# Reading a minibinder interface on a Thalassolituus thioesterase-like protein

The target is a fluoroacetyl-CoA-specific thioesterase-like domain-containing protein from Thalassolituus, possibly just one domain of it: MHIGQSYVFNYRVTESDTCALTATDQVKVLSTPQIVALMEHSARELLQPALVDGEALIVQTSILSVISPVSLGAELIIEASFQGVLHGLYETDISISDLAGVVARAQLVLSPGNTKDYYQAALKRQRGISAV

The starting design is a 74-residue minibinder: MSELFNRIMKLYKKAKKAETVEAFDEAFRKLREMRRNAKTEEEKEYIDKAIRFFERKKKKIKRVLRRRRRHGLN

Predicted structure:
Amino acid sequence: MHIGQSYVFNYRVTESDTCALTATDQVKVLSTPQIVALMEHSARELLQPALVDGEALIVQTSILSVISPVSLGAELIIEASFQGVLHGLYETDISISDLAGVVARAQLVLSPGNTKDYYQAALKRQRGISAV
Amino acid sequence: MSELFNRIMKLYKKAKKAETVEAFDEAFRKLREMRRNAKTEEEKEYIDKAIRFFERKKKKIKRVLRRRRRHGLN
Repeated sequence: MHIGQSYVFNYRVTESDTCALTATDQVKVLSTPQIVALMEHSARELLQPALVDGEALIVQTSILSVISPVSLGAELIIEASFQGVLHGLYETDISISDLAGVVARAQLVLSPGNTKDYYQAALKRQRGISAV
Repeated sequence: MSELFNRIMKLYKKAKKAETVEAFDEAFRKLREMRRNAKTEEEKEYIDKAIRFFERKKKKIKRVLRRRRRHGLN
């Protein structure tokens, strides 16, 4: 992968993107949890070709800035950009924009890992608690 | 307007995949053609916003290409 290599998709804000995490249901703006979901999706799509079978990406670090509110029906451009590998971790920069400018941005740092091992670690943790 | 946005985004995705100044210049030619053929002032204004968006992204791709040369990456 090359520094600056990107994955880009367009997204229209739906009503389900606005619920649950605003102060009221009457505020028809894109929620912060959905912003994070869109950004993680873009990072995973960007990095998918670098993964081998059985690998997944786990977000280790997320640094998010929400810059402008975005209304129901807004047309968005989501772009994830590869920034390199540091200590085995994938560094990505992600922006959500409209034609006027950036409305949210993040840095995501992702760890490649085996999905079976990750799930087994979670089960092992749970068994250790239950074996008391 | 959703159709116009989708046409604009198709041009952007193509230019971004190529990652060259020439690809953005080709996208500008197509955007200017779309503007000439636009039927309403609202469409023309929307395309003008798209042109400014592409100008900002062309500046960013120039910085990325410069960064790649400094670090010996392609």

The site is mostly beta strand, with adjoining loops. Binder helix 1 lies against target Val8, Asn10, Glu75, Ile77 and Glu79, while helix 3 runs from target Leu99 toward Ile3 and Gln83. All structures and outcomes here are computed, and none has been confirmed by experiment.

Each variant carries substitutions in the binder and is compared with the parent sequence, meaning the best design so far.

## 1. Position 55

The glutamate 55 to glutamine variant is predicted to bind the target about as well as the parent sequence. Neither side chain makes lasting contact from this spot on helix 3, so removing the charge appears to matter little. Binder Asn6 loses its hydrogen bond to target Asn10, and binder Lys16 leaves target Val8, without evident cost. The substitution is not kept.

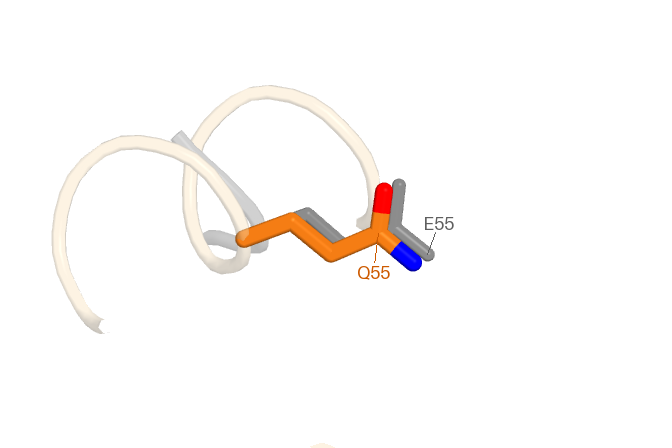
Glutamate 55 to glutamine, with the old side chain gray and the new one orange; target residues, blue in these close-ups, are too distant to appear. Here and below, any dashes link polar atoms that lie close in one sampled model; the description keeps to bonds found in a majority of the models.

## 2. Position 73

With leucine 73 to glutamate, predicted recognition of the target is essentially intact. Neither residue engages the target from the binder's terminal loop. Binder Asn6 again loses its bond to target Asn10, suggesting that link is marginal. The parent sequence stays.

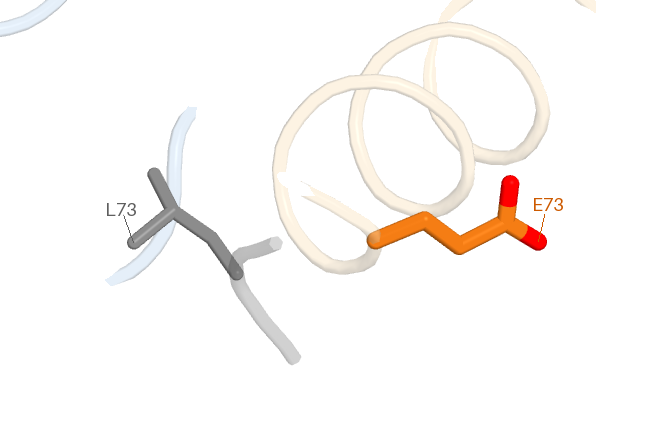
Leucine 73 to glutamate, with the old binder laid onto the new pose and no target residue within drawing range.

## 3. Position 49

Under lysine 49 to methionine, the modelled interaction is favoured. Binder Lys49, on helix 3, rests against target Leu99, and methionine keeps that contact while extending to target Ala100. A flexible, uncharged side chain plausibly covers this greasy loop better than one ending in a charge that needs water. Although the bond from binder Asn6 to target Asn10 disappears, this becomes the parent sequence.

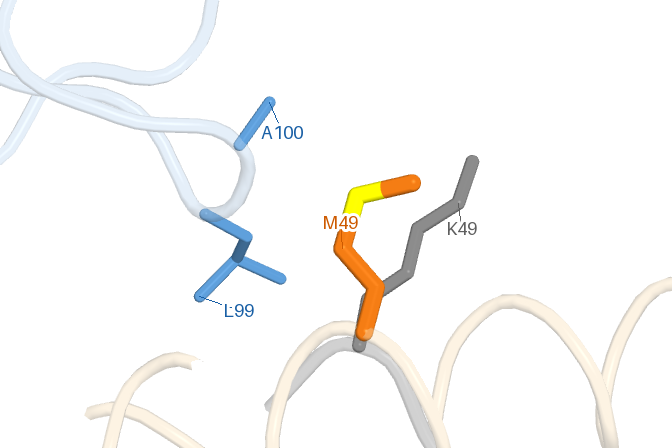
Lysine 49 to methionine beside target Leu99 and Ala100.

## 4. Positions 2, 8, 53 and 71

Serine 2 to glycine, isoleucine 8 to leucine, phenylalanine 53 to leucine and histidine 71 to glutamate, versus the parent sequence: a large predicted advantage to the parent.

Binder Phe53 spans target Ile77 and Leu99, which the smaller leucine only grazes. Gly2 cannot make the serine's hydrogen bond to target Glu75, Leu8 gives up contact with target Leu99, and Glu71 merely brushes target Ile3, where the histidine packed. Binder Arg56 also loses its bond to the target Leu99 backbone. Thinner cover around Leu99 is a likely cause, but the substitutions cannot be separated.

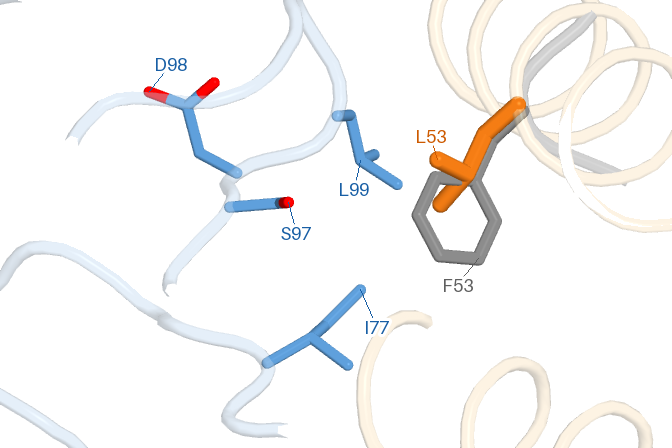
Phenylalanine 53 to leucine with target Ile77, Ser97, Asp98 and Leu99.

## 5. Positions 8, 9, 57 and 67

Here's what isoleucine 8 to leucine, methionine 9 to tryptophan, lysine 57 to glutamine and arginine 67 to lysine do together: they lower predicted affinity.

Binder Trp9 adds target Val8 and Phe9 to the methionine's contacts with Asn10 and Ile77. However, Gln57 cannot keep the salt bridge to target Glu79, Lys67 loses the arginine's hold on target Ile3 and Gln83, and Leu8 leaves target Leu99. Binder Lys60 picks up Glu79, but binder Ser2, Tyr12 and Lys13 lose their hydrogen bonds to the target. The extra packing apparently cannot cover these losses, and the set is dropped.

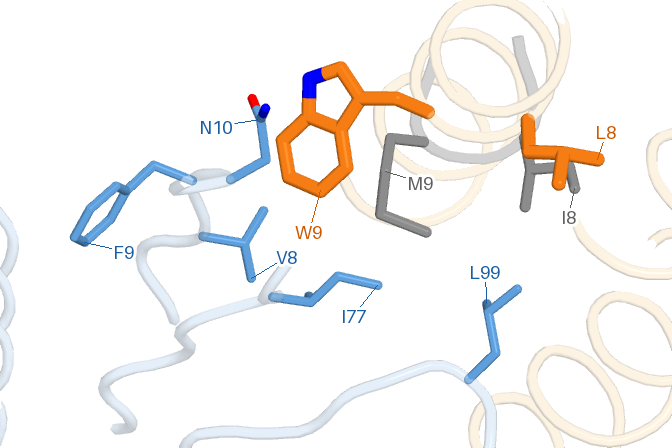
Methionine 9 to tryptophan and isoleucine 8 to leucine with target Val8, Phe9, Asn10, Ile77 and Leu99.

## 6. Position 53

The phenylalanine 53 to isoleucine variant is predicted to bind far worse, and it finds no reliable placement on the target. This substitution stands alone, so the loss traces to position 53. Isoleucine is also hydrophobic, but it is shorter and branches near the backbone. The inference is that bridging target Ile77 and Leu99 takes the reach and flat face of the ring.

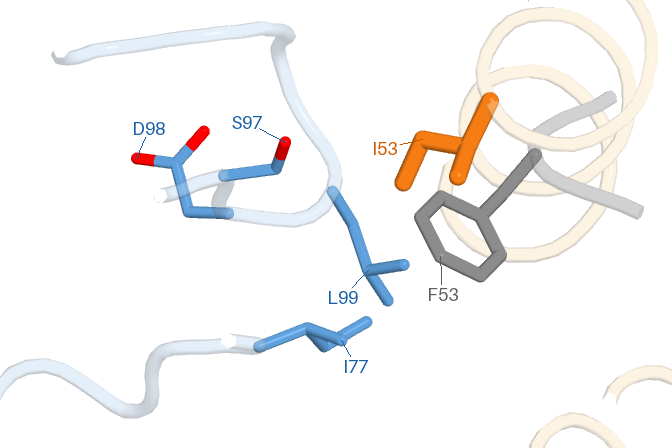
Phenylalanine 53 to isoleucine near target Ile77, Ser97, Asp98 and Leu99.

## 7. Position 73

With leucine 73 to glutamate, now on the Met49 background, computed recognition is about unchanged. Neither residue settles against the target, so the new charge presumably faces water. The substitution is not kept.

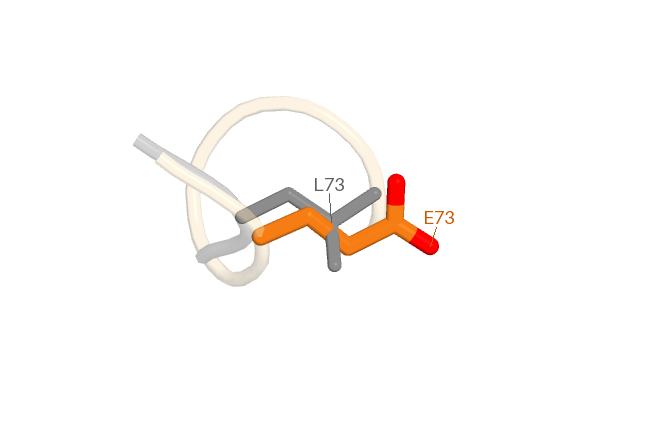
Leucine 73 to glutamate, with no target residue near enough to draw.

## 8. Position 70

Under arginine 70 to alanine, the interaction is expected to be largely unaffected. Binder Arg70, late in helix 3, has no persistent partner on the target, so trimming it removes nothing from the interface. The parent sequence stays.

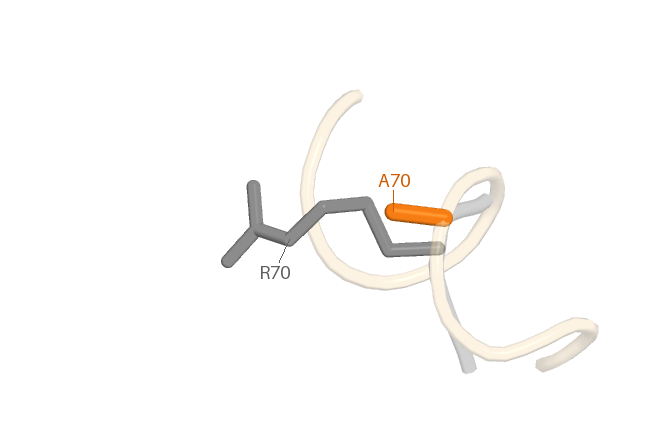
Arginine 70 to alanine, with the target out of drawing range.

## 9. Positions 8, 13, 19 and 53

Isoleucine 8 to valine, lysine 13 to leucine, glutamate 19 to aspartate and phenylalanine 53 to tryptophan, against the parent sequence: predicted binding strongly favours the parent.

The variant has no dependable docked arrangement. In the parent, binder Ile8 touches target Leu99, Lys13 hydrogen-bonds to target Asn10, and Glu19 skims target Gly4 to Ser6. Leucine cannot supply that bond, and tryptophan may be too bulky for the space Phe53 fills, though neither is tested alone.

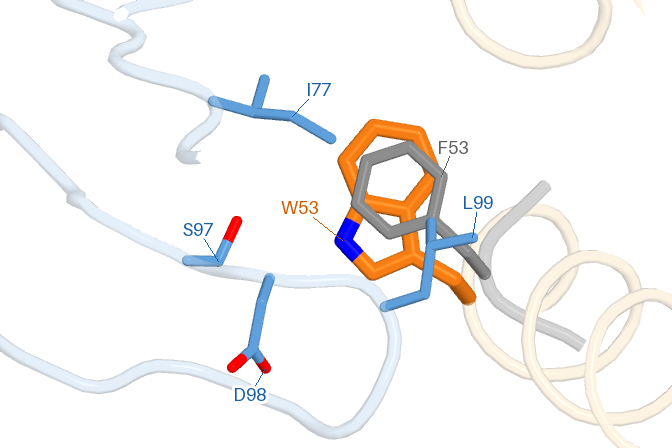
Phenylalanine 53 to tryptophan near target Ile77, Ser97, Asp98 and Leu99.

## 10. Positions 6, 55, 61 and 73

Here's the effect of asparagine 6 to glutamate, glutamate 55 to glutamine, isoleucine 61 to glutamine and leucine 73 to glutamate: they raise predicted affinity.

Binder Asn6 only grazes target Asn10, whereas the longer Glu6 hydrogen-bonds to it. Glu73 now lies against target Ile3 and bonds to its backbone, and binder Glu19 gains contact with target His2. Positions 55 and 61 stay off the interface. Better anchoring at both ends of the site may explain the gain, but Glu73 alone was neutral and no single substitution can claim it. All four enter the parent sequence.

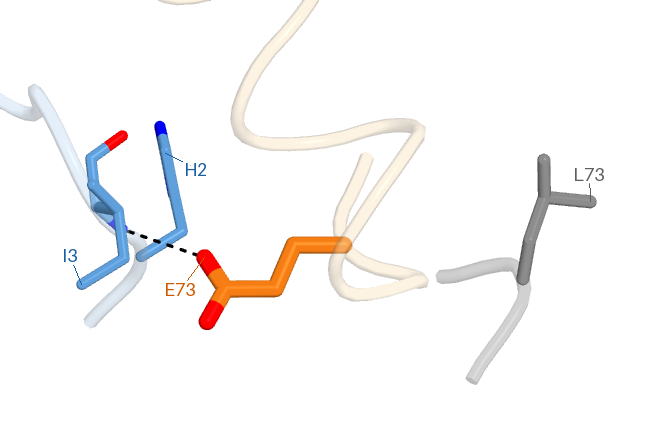
Leucine 73 to glutamate beside target His2 and Ile3, with the old binder laid onto the new pose.

## 11. Position 59

The lysine 59 to glutamate variant probably binds about equally well, going by the prediction. This helix 3 position stays clear of the target with either charge. Binder Ile8 gains contact with target Leu99, and binder Arg67 bonds to the target Gln83 backbone, but without net benefit. The substitution is not kept.

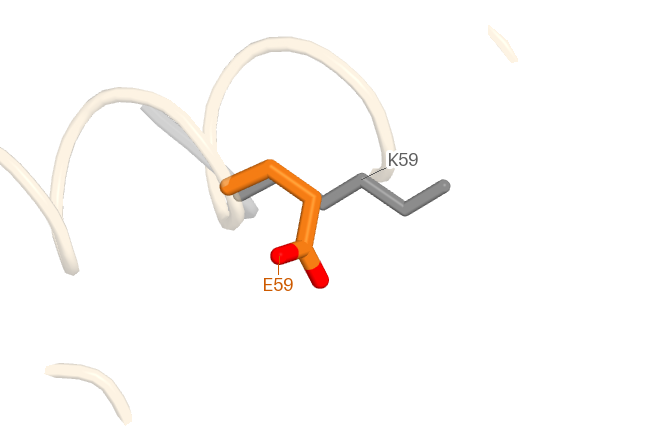
Lysine 59 to glutamate, with no target residue close enough to show.

## 12. Positions 6, 19, 67 and 68

With glutamate 6 to glutamine, glutamate 19 to asparagine, arginine 67 to leucine and arginine 68 to tyrosine, predicted recognition is much poorer.

Binder Gln6 still bonds to target Asn10, so that link does not need a charge. The losses cluster around the target's N-terminus: Asn19 leaves His2, Leu67 leaves Ile3 and Gln83, and Tyr68 only brushes Ile3, where the arginine bonded to His2 and the Ile3 backbone. Binder Glu73 loses its backbone bond too. This region seems to suit long, flexible polar side chains.

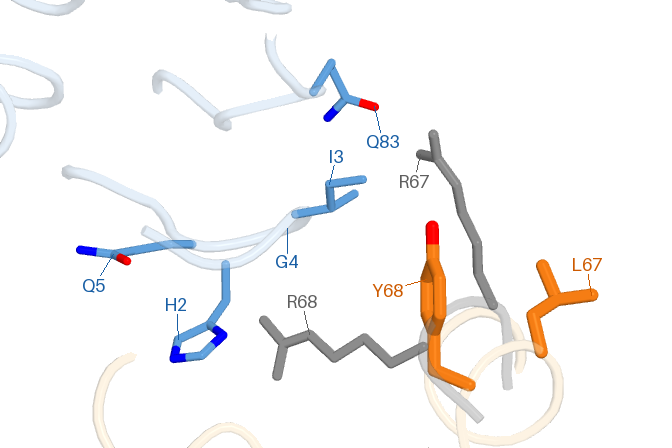
Arginine 68 to tyrosine and arginine 67 to leucine with target His2, Ile3, Gly4, Gln5 and Gln83.

## 13. Positions 6, 19, 68 and 73

Under glutamate 6 to lysine, glutamate 19 to aspartate, arginine 68 to serine and glutamate 73 to leucine, the modelled interaction is strongly disfavoured.

None of the new residues holds the target. The bonds to target Asn10, His2 and the Ile3 backbone from these positions vanish, and binder Arg67 lets go of target Ile3 and Gln83. Asp19 keeps its charge yet loses His2, which hints that length matters there, although the other substitutions confound this.

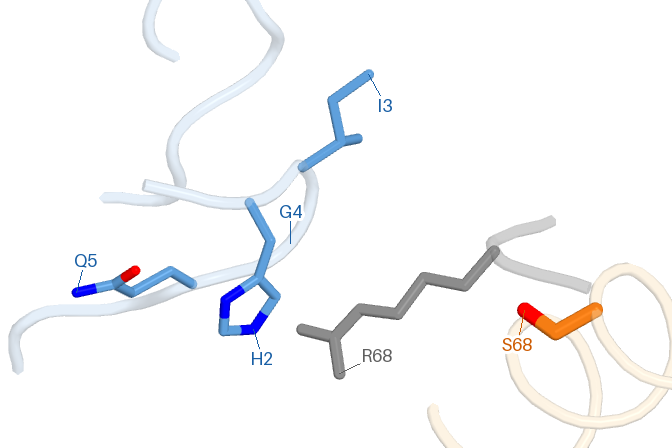
Arginine 68 to serine near target His2, Ile3, Gly4 and Gln5.

## 14. Positions 5, 50, 68 and 73

Phenylalanine 5 to histidine, alanine 50 to methionine, arginine 68 to histidine and glutamate 73 to alanine, versus the parent sequence: the parent is far ahead in predicted binding.

No convincing complex emerges. In the parent, binder Phe5 covers target Asn10, Glu75 and Ile77, and Ala50 sits against target Leu99. Histidine may be too polar for the first spot and methionine too large for the second. Changing Arg68 and Glu73 also removes side chains that hold target Ile3, so blame cannot be assigned.

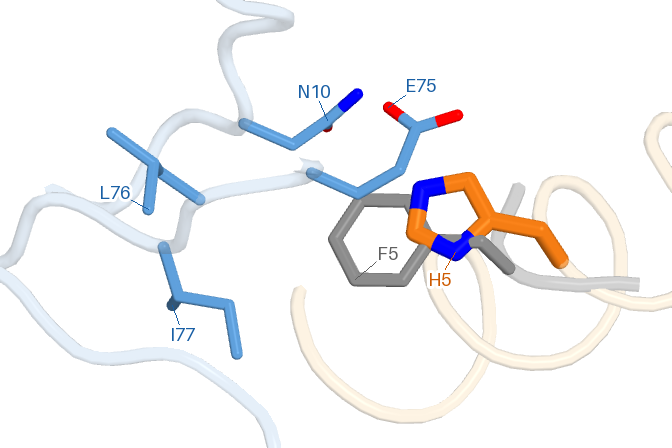
Phenylalanine 5 to histidine near target Asn10, Glu75, Leu76 and Ile77, with the variant laid onto the earlier design's pose.

## 15. Position 45

Here's what glutamate 45 to aspartate does: it leaves predicted affinity about the same. The position, early in helix 3, has no steady partner on the target, and the shorter side chain keeps the charge. The parent sequence stays.

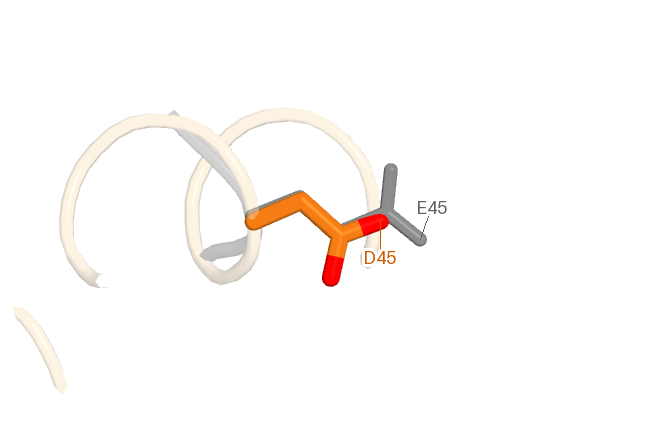
Glutamate 45 to aspartate, with no target residue in drawing range.

## 16. Positions 2, 6, 50 and 53

The variant with serine 2 to leucine, glutamate 6 to tyrosine, alanine 50 to valine and phenylalanine 53 to isoleucine is expected to bind far worse.

Its position on the target is unresolved. Ile53 did comparable damage alone on an earlier parent and may be sufficient here. The variant also replaces binder Ser2 and Glu6, which bond to target Arg12 and Asn10, and Val50 may crowd target Leu99.

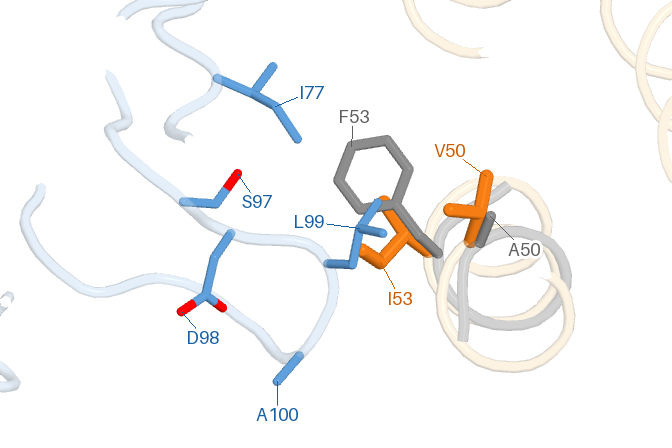
Phenylalanine 53 to isoleucine and alanine 50 to valine near target Ile77 and Ser97 to Ala100, with the variant laid onto the earlier design's pose.

## 17. Positions 13, 53, 56 and 73

With lysine 13 to isoleucine, phenylalanine 53 to alanine, arginine 56 to serine and glutamate 73 to aspartate, computed recognition is much poorer.

The variant does not dock reliably. Alanine removes the ring between target Ile77 and Leu99, and isoleucine cannot reproduce the lysine's bond to target Asn10. Ser56 and Asp73 may be too short to reach the backbones of target Leu99 and Ile3. Any of these could contribute.

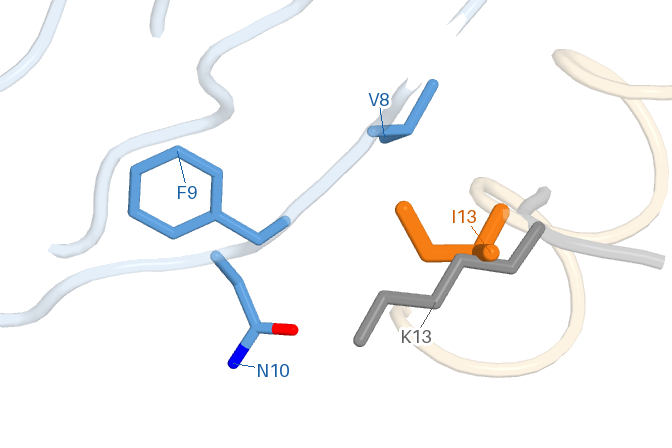
Lysine 13 to isoleucine near target Val8, Phe9 and Asn10, with the variant laid onto the earlier design's pose.

## What this target wants from a binder

The best design overall is variant 10: MSELFERIMKLYKKAKKAETVEAFDEAFRKLREMRRNAKTEEEKEYIDMAIRFFQRKKKKQKRVLRRRRRHGEN

It carries Glu6, Met49, Gln55, Gln61 and Glu73, and is predicted to bind better than the starting design, with a confidently modelled interface.

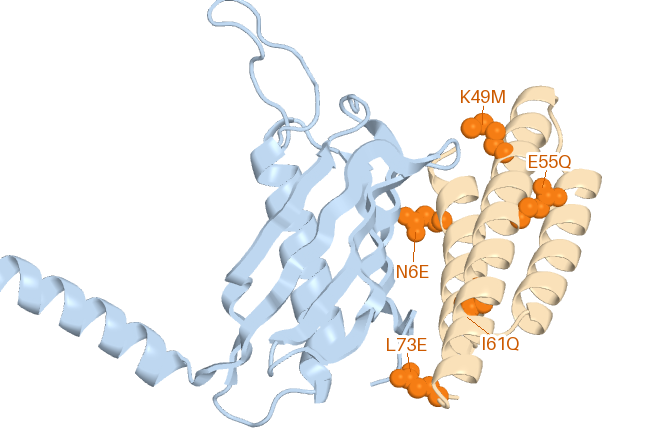
The whole final complex, with the target pale blue, the binder pale orange and side chains that differ from the start as orange spheres.

The predictions favour a hydrophobic centre over target Ile77, Leu99 and Ala100. Binder Phe53 and Met49 have the clearest support, since both positions were changed alone. Binder Phe5, Met9, Tyr12, Tyr46 and a small Ala50 complete the packing.

Around that centre, they favour polar side chains with reach, though this evidence comes from combined substitutions. Binder Glu6 and Lys13 bond to target Asn10, and binder Arg56 to the target Leu99 backbone. Binder Lys16 and Lys57 pair with target Glu79. Binder Glu19, Arg67, Arg68 and Glu73 together hold target His2, Ile3 and Gln83.

The predictions argue against replacing Phe53, since every variant that does so fares far worse, and against shortening or swapping several of those polar anchors at once. Single substitutions at binder positions 45, 55, 59 and 70, away from the interface, make little predicted difference.